# Mutating a nanobody against a bacterial FeoA domain protein

The target, a bacterial FeoA domain protein: MTLAEAKEGKHFIVTATRSDEVTMQAVRFGIGEGARIGIAKNIKGGPVIIALNEMELAVGRDVAFQIDVSEVG

The starting nanobody, with residues numbered sequentially along the chain: DVQLQESGGGLVQAGGSLRLSCAASGSNYILSSMGWWRQAPGKEREFVARIDNFRDTDLADSVKGRFTISIDSAENTLALQMNRLKPEDTAVYYCFAKSGSDYWGQGTQVTVSS

This is the structural model for those sequences.
Amino acid sequence: MTLAEAKEGKHFIVTATRSDEVTMQAVRFGIGEGARIGIAKNIKGGPVIIALNEMELAVGRDVAFQIDVSEVG
Amino acid sequence: DVQLQESGGGLVQAGGSLRLSCAASGSNYILSSMGWWRQAPGKEREFVARIDNFRDTDLADSVKGRFTISIDSAENTLALQMNRLKPEDTAVYYCFAKSGSDYWGQGTQVTVSS
Repeated sequence: MTLAEAKEGKHFIVTATRSDEVTMQAVRFGIGEGARIGIAKNIKGGPVIIALNEMELAVGRDVAFQIDVSEVG
Repeated sequence: DVQLQESGGGLVQAGGSLRLSCAASGSNYILSSMGWWRQAPGKEREFVARIDNFRDTDLADSVKGRFTISIDSAENTLALQMNRLKPEDTAVYYCFAKSGSDYWGQGTQVTVSS
């Protein structure tokens, strides 16, 4: 599944990023392949708000559709 | 890329209030913070307020206790509530977002008359 479909309150591991541009952005923010993330908020039409350690990031939906994730736990 | 559009500026009497909004549009971004800077005529642009990591707020000393920064997650807008405005708050107010690079809005004029 992609990050765009990830449900609030669940945890995921990033398994792939689909373009060089998205990969560079993801790596810059520490959410490249292998990263563990939580979903704080996912409202259609808005960004996906993810939790990483003690910070949150707003991920725009075009980027979220290009990040593959697998649910953990 | 993200595009930022400010609204809510205008003319207000000293002691009054204004609420600025900044709408972030676009879908190809990752944002770590958003905030507000301002520039008065003949002066350099100065920091006003910011939300870091969408949780930690920081305000310039000159506006603490008068201004409040917030994000309306339902509307995906950044807001700056400005109370007890003073003539020295007169400036163009710019919305700012950080995503590896810095993104700026075009600015909205706030004029506080005495």

Every structure and effect described here is a computed prediction, and none comes from a binding measurement.

Mutant 1. Asn28Asp + Leu31Phe changes CDR1 of the starting design, our first template. The binder's Asn28 hydrogen-bonds to the target's Glu21, and its Leu31 makes a backbone hydrogen bond with the target's Ala58. This mutant underperforms in silico. Phe31 keeps the backbone bond and adds packing on Ala58, but Asp28 loses Glu21 and only grazes the target's Gln25, Asp62 and Val63. A carboxylate probably suits these acidic surroundings poorly, although either mutation could be responsible.

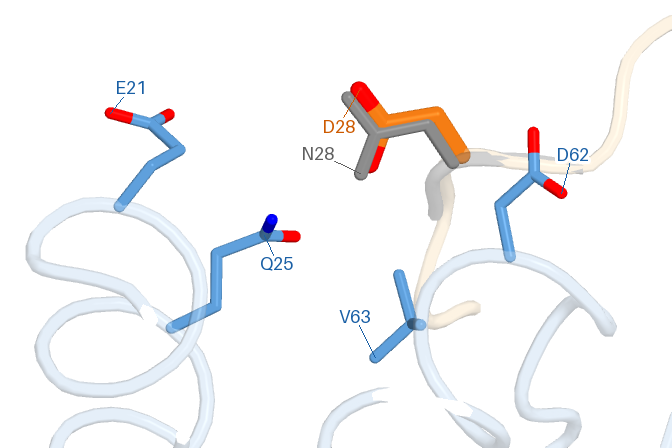
Asn28Asp near the target's Glu21, Gln25, Asp62 and Val63, with the old side chain gray, the new one orange and target residues blue. Only one of the repeated predictions is pictured each time, with dashes for its possible hydrogen bonds; some don't hold up in repeat predictions, and the text doesn't count them.

Mutant 2. Asn28Thr replaces only the amide that bonds to the target's Glu21. The mutant is predicted to bind worse, and its placement on the target is uncertain. Threonine can also donate a hydrogen bond, but its shorter, branched side chain may not reach the same partner. The template is unchanged.

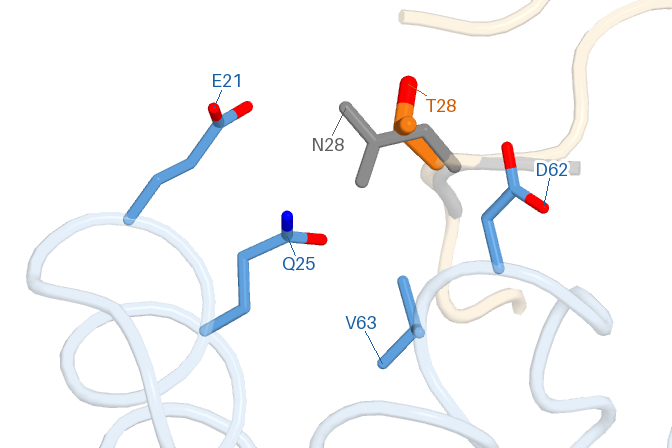
Asn28Thr with the target's Glu21, Gln25, Asp62 and Val63.

Mutant 3. Ser27Gly + Gly100Asp alters CDR1 and CDR3. The binder's Ser27 makes backbone hydrogen bonds with the target's Arg61, Asp62 and Val63, and also packs against and hydrogen-bonds to Asp62. Gly100 hardly reaches the target's Arg28 and Phe29. The pair outperforms the template in silico, and both mutations are carried forward. Gly27 retains the backbone bonds, while Asp100 forms a salt bridge with Arg28. The gain could come from the new charge pair, from glycine's freedom to fit the loop against the target, or from both.

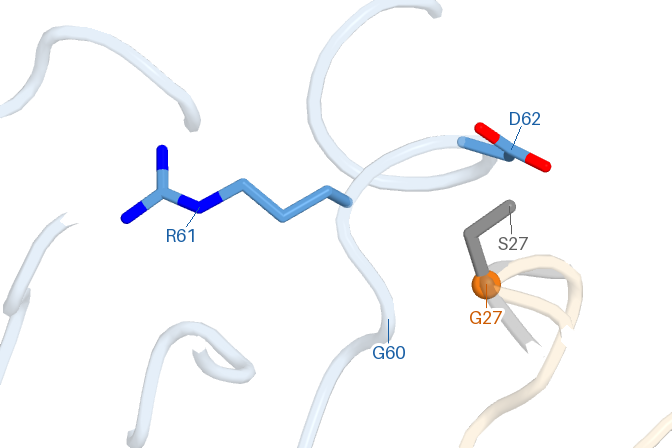
Ser27Gly beside the target's Gly60, Arg61 and Asp62.

Mutant 4. Leu31Asp puts a charge on the binder residue whose backbone pairs with Ala58, in a strand of the target. Predicted binding is far worse, and the mutant settles into no reliable pose. One possible cause is that aspartate is costly to shield from water and tends to disfavor the extended backbone that strand pairing needs.

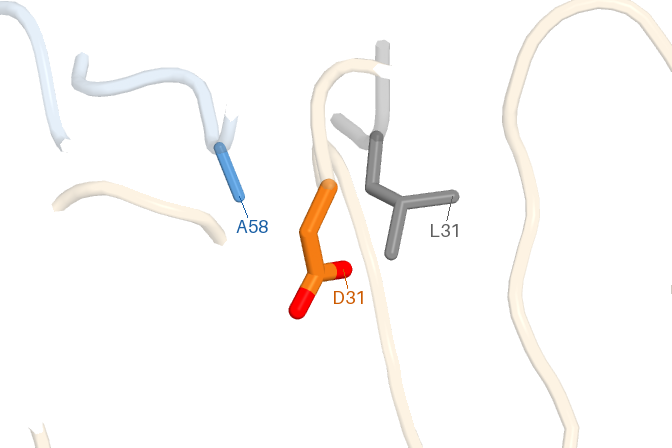
Leu31Asp laid onto the template's pose, next to the target's Ala58.

Mutant 5. Leu31Val places a smaller hydrophobic residue at the same backbone link to the target's Ala58. It underperforms the template in silico. Val31 still makes that hydrogen bond, so the contacts do not explain the loss. Leucine may support the loop's shape in a way valine cannot, and it stays in the template.

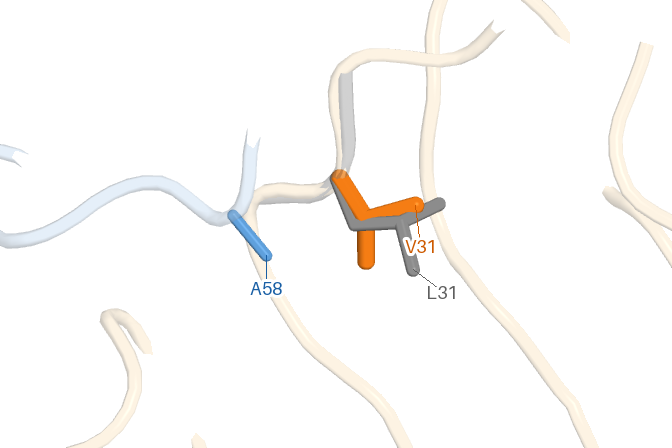
Leu31Val next to the target's Ala58.

Mutant 6. Gly27Asn adds a side chain where the binder's backbone bonds to the target's Arg61, Asp62 and Val63. The prediction is for worse binding. Asn27 packs on Asp62 but gives up the bond to Val63. Its neighbor Asn28, which in this template hydrogen-bonds to both Glu21 and Gln25 of the target, loses those partners. A side chain larger than serine's seems to push the loop out of position.

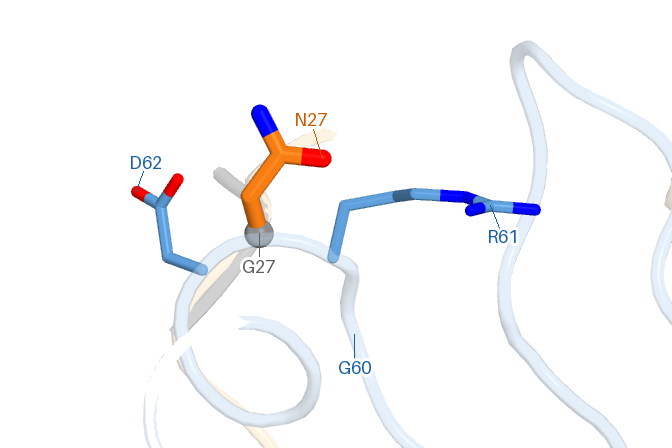
Gly27Asn beside the target's Gly60, Arg61 and Asp62.

Mutant 7. Ile30Met changes the CDR1 residue that nestles among the target's Gln25, Phe29, Leu57, Val59 and Val63, a largely hydrophobic pocket between helices and a strand. In silico, the mutant underperforms. Met30 reaches the target's Ala26 and Ile31 but leaves Leu57, and the binder's Asn28 loses its bond to Gln25. The longer, more flexible side chain probably fits less well than compact isoleucine, even though it touches new residues.

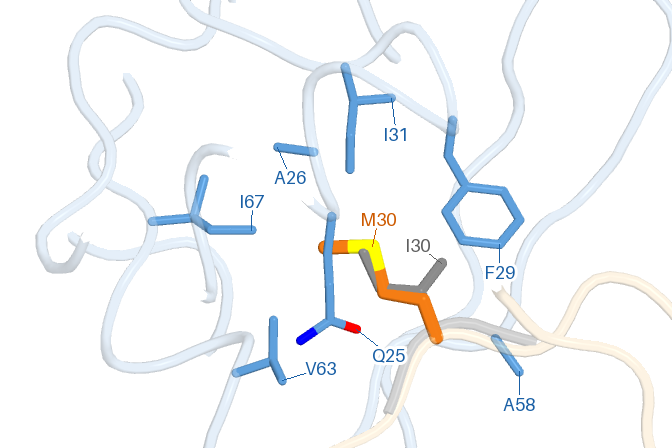
Ile30Met among target residues including Gln25, Ala26, Phe29, Ile31 and Val63.

Mutant 8. Ile30Trp puts a large aromatic ring system where isoleucine fills that same pocket. This mutant is predicted to bind far worse. Trp30 keeps all of isoleucine's partners and adds the target's Val22, Ala26 and Ile31. However, the binder's Asn28 loses its bonds to Glu21 and Gln25, and its Arg55 loses a salt bridge with the target's Glu56. The extra bulk likely displaces the binder, a reminder that more packing at one position can cost interactions elsewhere.

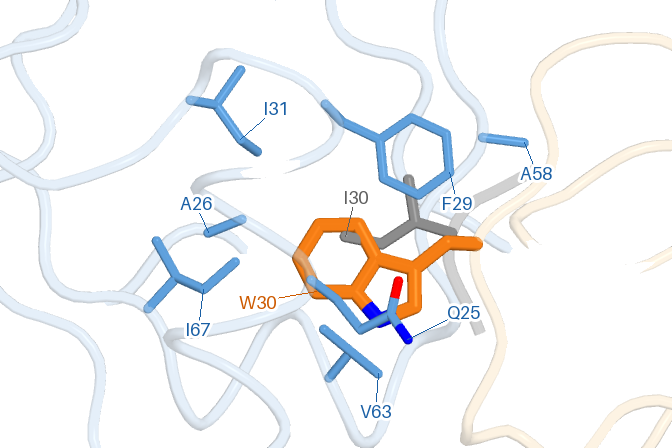
Ile30Trp among target residues including Gln25, Ala26, Phe29, Ile31 and Val63.

Mutant 9. Tyr29His + Ser99Trp pairs a CDR1 mutation with one in CDR3. The binder's Tyr29 lies against the target's Pro47 and Gly60 and makes a backbone hydrogen bond with Gly60, while Ser99 just brushes the target's Phe29. The mutant underperforms by a wide margin in silico, and no dependable arrangement of the complex emerges. Histidine may cover the proline less well, or tryptophan may crowd the interface; this mutant cannot separate the two.

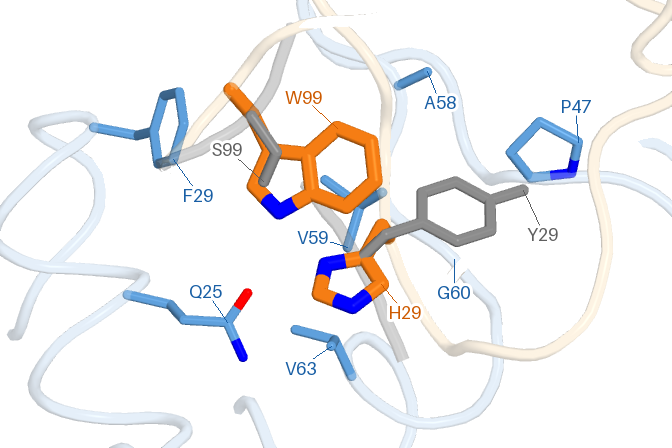
Tyr29His + Ser99Trp laid onto the template's pose, with target residues including Phe29, Pro47 and Gly60.

Mutant 10. Asn53Tyr moves to CDR2, where the binder's Asn53 rests on the target's Met55 and makes a backbone hydrogen bond with its Glu56. Predicted binding is about the same, so the template stays. Tyr53 gives up those contacts and lies instead on the target's Ile49 and Ala58. The new hydrophobic packing appears to be roughly an even trade for what is lost.

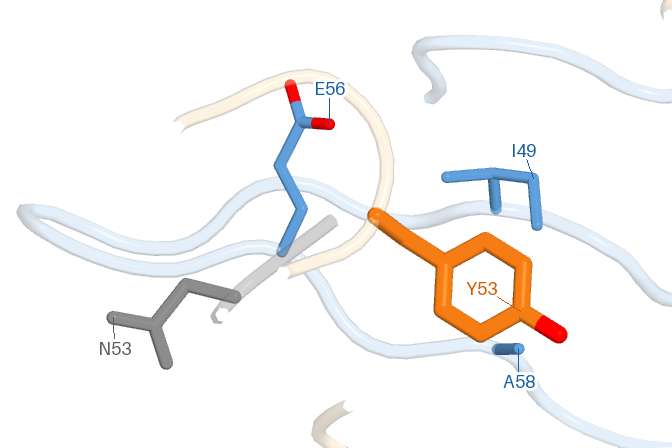
Asn53Tyr with the target's Ile49, Glu56 and Ala58, the old binder laid onto the new pose.

Mutant 11. Asn53Phe replaces the same asparagine, with its contacts to the target's Met55 and Glu56, by a ring with no hydroxyl. It far outperforms the template in silico and takes its place. Phe53 packs on the target's Ile49, Glu56, Leu57 and Ala58. The binder's Phe54 shifts from Ala58 to the target's Lys41 and Ile49 and gains a backbone hydrogen bond to Glu56. The binder's Ile30 does lose contact with Val59, and its Arg55 loses the salt bridge with Glu56. A wholly nonpolar ring seems to seat CDR2 on the target's strands well enough to outweigh those losses.

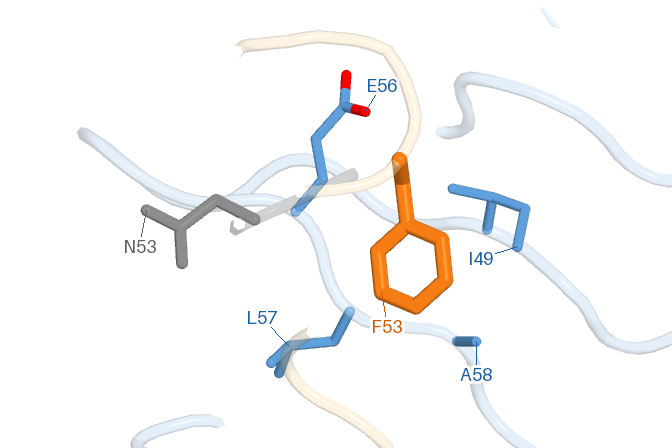
Asn53Phe with the target's Ile49, Glu56, Leu57 and Ala58, the old binder laid onto the new pose.

Mutant 12. Asn28Leu exchanges the amide that bonds to the target's Glu21 and Gln25 for a hydrocarbon of similar size. The result is far worse predicted binding. Leu28 cannot make those side-chain bonds and packs on the target's Asp62 and Val63 instead. The binder's Gly27 also loses its backbone bond with Val63, and its Tyr29 comes off Pro47. Taken with the aspartate and threonine mutants, this suggests that asparagine's reach and hydrogen-bond donation help hold CDR1 in place.

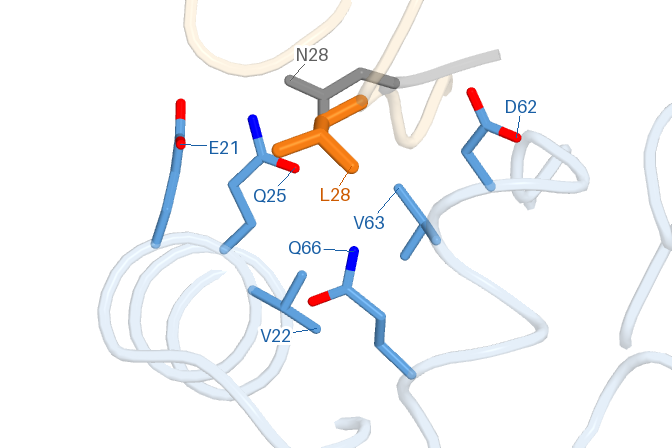
Asn28Leu among the target's Glu21, Val22, Gln25, Asp62, Val63 and Gln66.

Mutant 13. Asp52His changes a CDR2 residue that makes only glancing contact with the target's Glu56. The mutant is predicted to bind better and becomes the template. His52 is just as peripheral, and the only added contact is between the binder's framework residue Asn76 and the target's Ile43. The contacts offer little explanation, though removing a negative charge near Glu56 may ease repulsion.

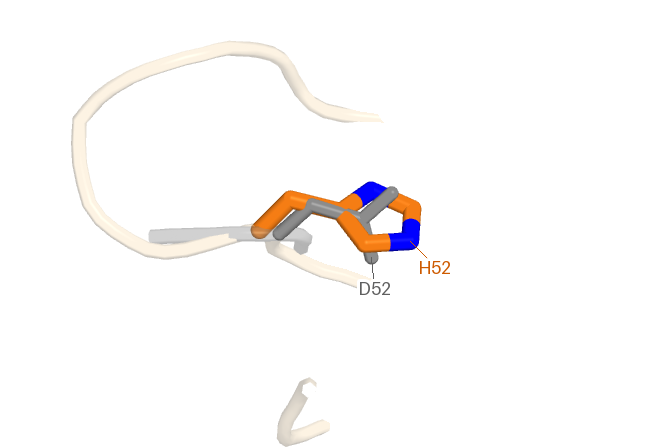
Asp52His, with no target residue close enough to be drawn.

Mutant 14. Asp100Trp replaces the CDR3 residue that forms a salt bridge with the target's Arg28 and, in this template, packs on both Arg28 and Phe29. In silico the mutant matches the template, which keeps its aspartate. Trp100 packs on Arg28 alone. An aromatic face against arginine may compensate for the lost charge pair, or this position may simply contribute little. Either way, the salt bridge does not appear essential.

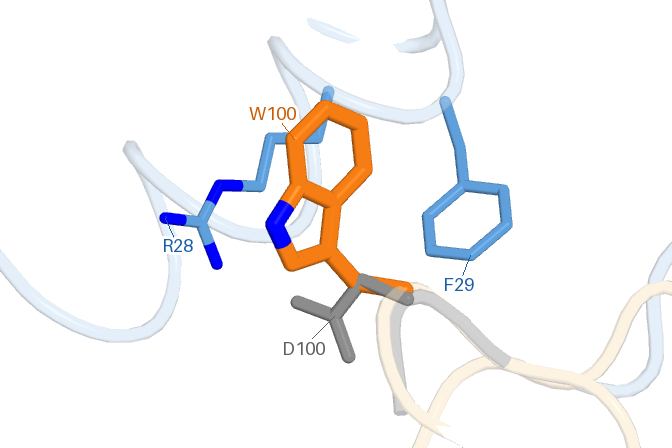
Asp100Trp with the target's Arg28 and Phe29.

Mutant 15. Phe53Tyr adds a hydroxyl to the binder ring that sits on the target's Ile49, Glu56, Leu57 and Ala58. It underperforms badly in silico, consistent with mutants 10 and 11. Tyr53 retains only Ile49 and Ala58. The binder's Phe54 loses its backbone bond to Glu56, and its Arg55 comes away from the target's Glu54 and Met55, while its Asn76 picks up the target's Gly46. The hydroxyl probably lacks room or a polar partner, preventing the ring from seating as phenylalanine does.

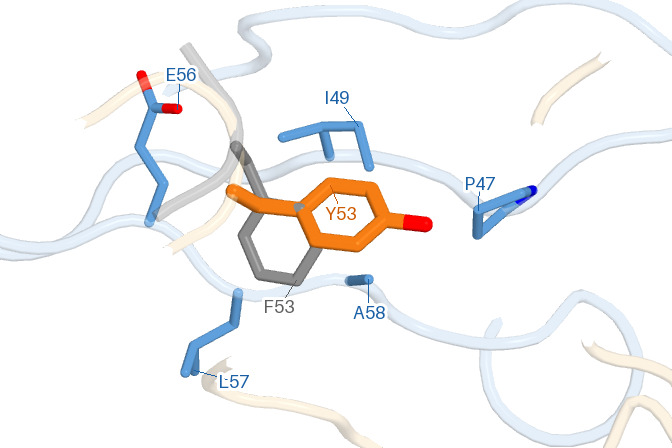
Phe53Tyr with the target's Pro47, Ile49, Glu56, Leu57 and Ala58.

Mutant 16. Leu31Pro substitutes the binder residue whose main chain hydrogen-bonds with the target's Ala58. The mutant is predicted to bind far worse, with no trustworthy pose. Proline has no backbone NH to donate and restricts the chain's shape, so it likely disrupts the pairing with the target's strand.

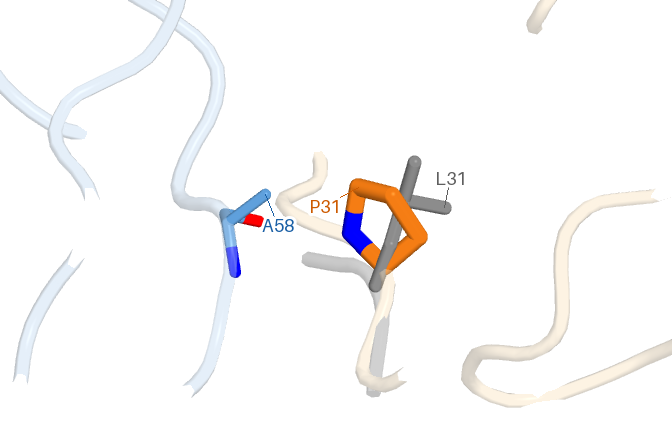
Leu31Pro laid onto the template's pose, next to the target's Ala58.

Mutant 17. Phe53His + Asp100Trp changes both the ring on the target's Ile49, Glu56, Leu57 and Ala58 and the aspartate on its Arg28 and Phe29. The pair falls far short of the template in silico. Trp100 again packs only on Arg28, and because that mutation was neutral alone, His53 is the likely cause. It behaves like the original asparagine, resting on the target's Met55 with a backbone bond to Glu56. The binder's Phe54 returns to Ala58, losing Lys41, Ile49 and its own bond to Glu56. The binder's Ile30 regains Val59 and its Arg55 regains the Glu56 salt bridge, but these do not compensate. Histidine's smaller, polar ring seems unable to hold the hydrophobic patch.

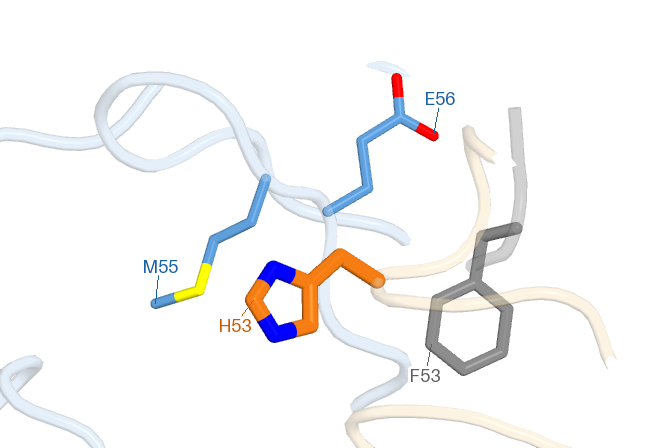
Phe53His with the target's Met55 and Glu56, the old binder laid onto the new pose.

The best design overall is mutant 13, which carries Ser27Gly + Asp52His + Asn53Phe + Gly100Asp. It is predicted to bind far better than the starting nanobody, and its interface is modelled with confidence.

Its sequence is: DVQLQESGGGLVQAGGSLRLSCAASGGNYILSSMGWWRQAPGKEREFVARIHFFRDTDLADSVKGRFTISIDSAENTLALQMNRLKPEDTAVYYCFAKSDSDYWGQGTQVTVSS

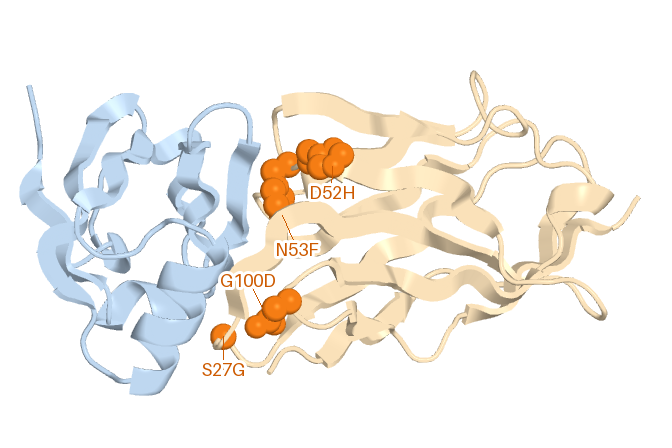
The whole final complex, with the target pale blue, the binder pale orange and the side chains that differ from the start as orange spheres.

Against this target, the predictions favor a closely fitted CDR1 held largely by backbone hydrogen bonds. Position 27 should be small, with glycine in the best design, to lie against the target's Arg61, Asp62 and Val63. Position 28 favors asparagine, whose amide serves Glu21 and Gln25. Tyr29 covers the target's Pro47 and Gly60, though it was never mutated alone. Position 30 favors isoleucine's compact hydrophobic shape in the pocket lined by the target's Gln25, Phe29, Leu57 and Val63, and position 31 favors leucine with its backbone paired to Ala58.

In CDR2, the largest predicted gain comes from phenylalanine at position 53, on the target's Ile49 and the strand from Glu56 to Ala58. The binder's Phe54 and Arg55 extend this contact, and its framework residues Ser73 and Asn76 rest on the target's Ile43. Histidine is favored over aspartate at position 52, for uncertain reasons. Position 100 in CDR3 is more forgiving, accepting aspartate or tryptophan against the target's Arg28.

The predictions argue against asparagine at binder position 27, giving up the amide at 28, longer or bulkier side chains at 30, aspartate, proline or valine at 31, and rings bearing polar groups at 53. They favor side chains that fit their own site while leaving the neighboring hydrogen bonds of CDR1 intact.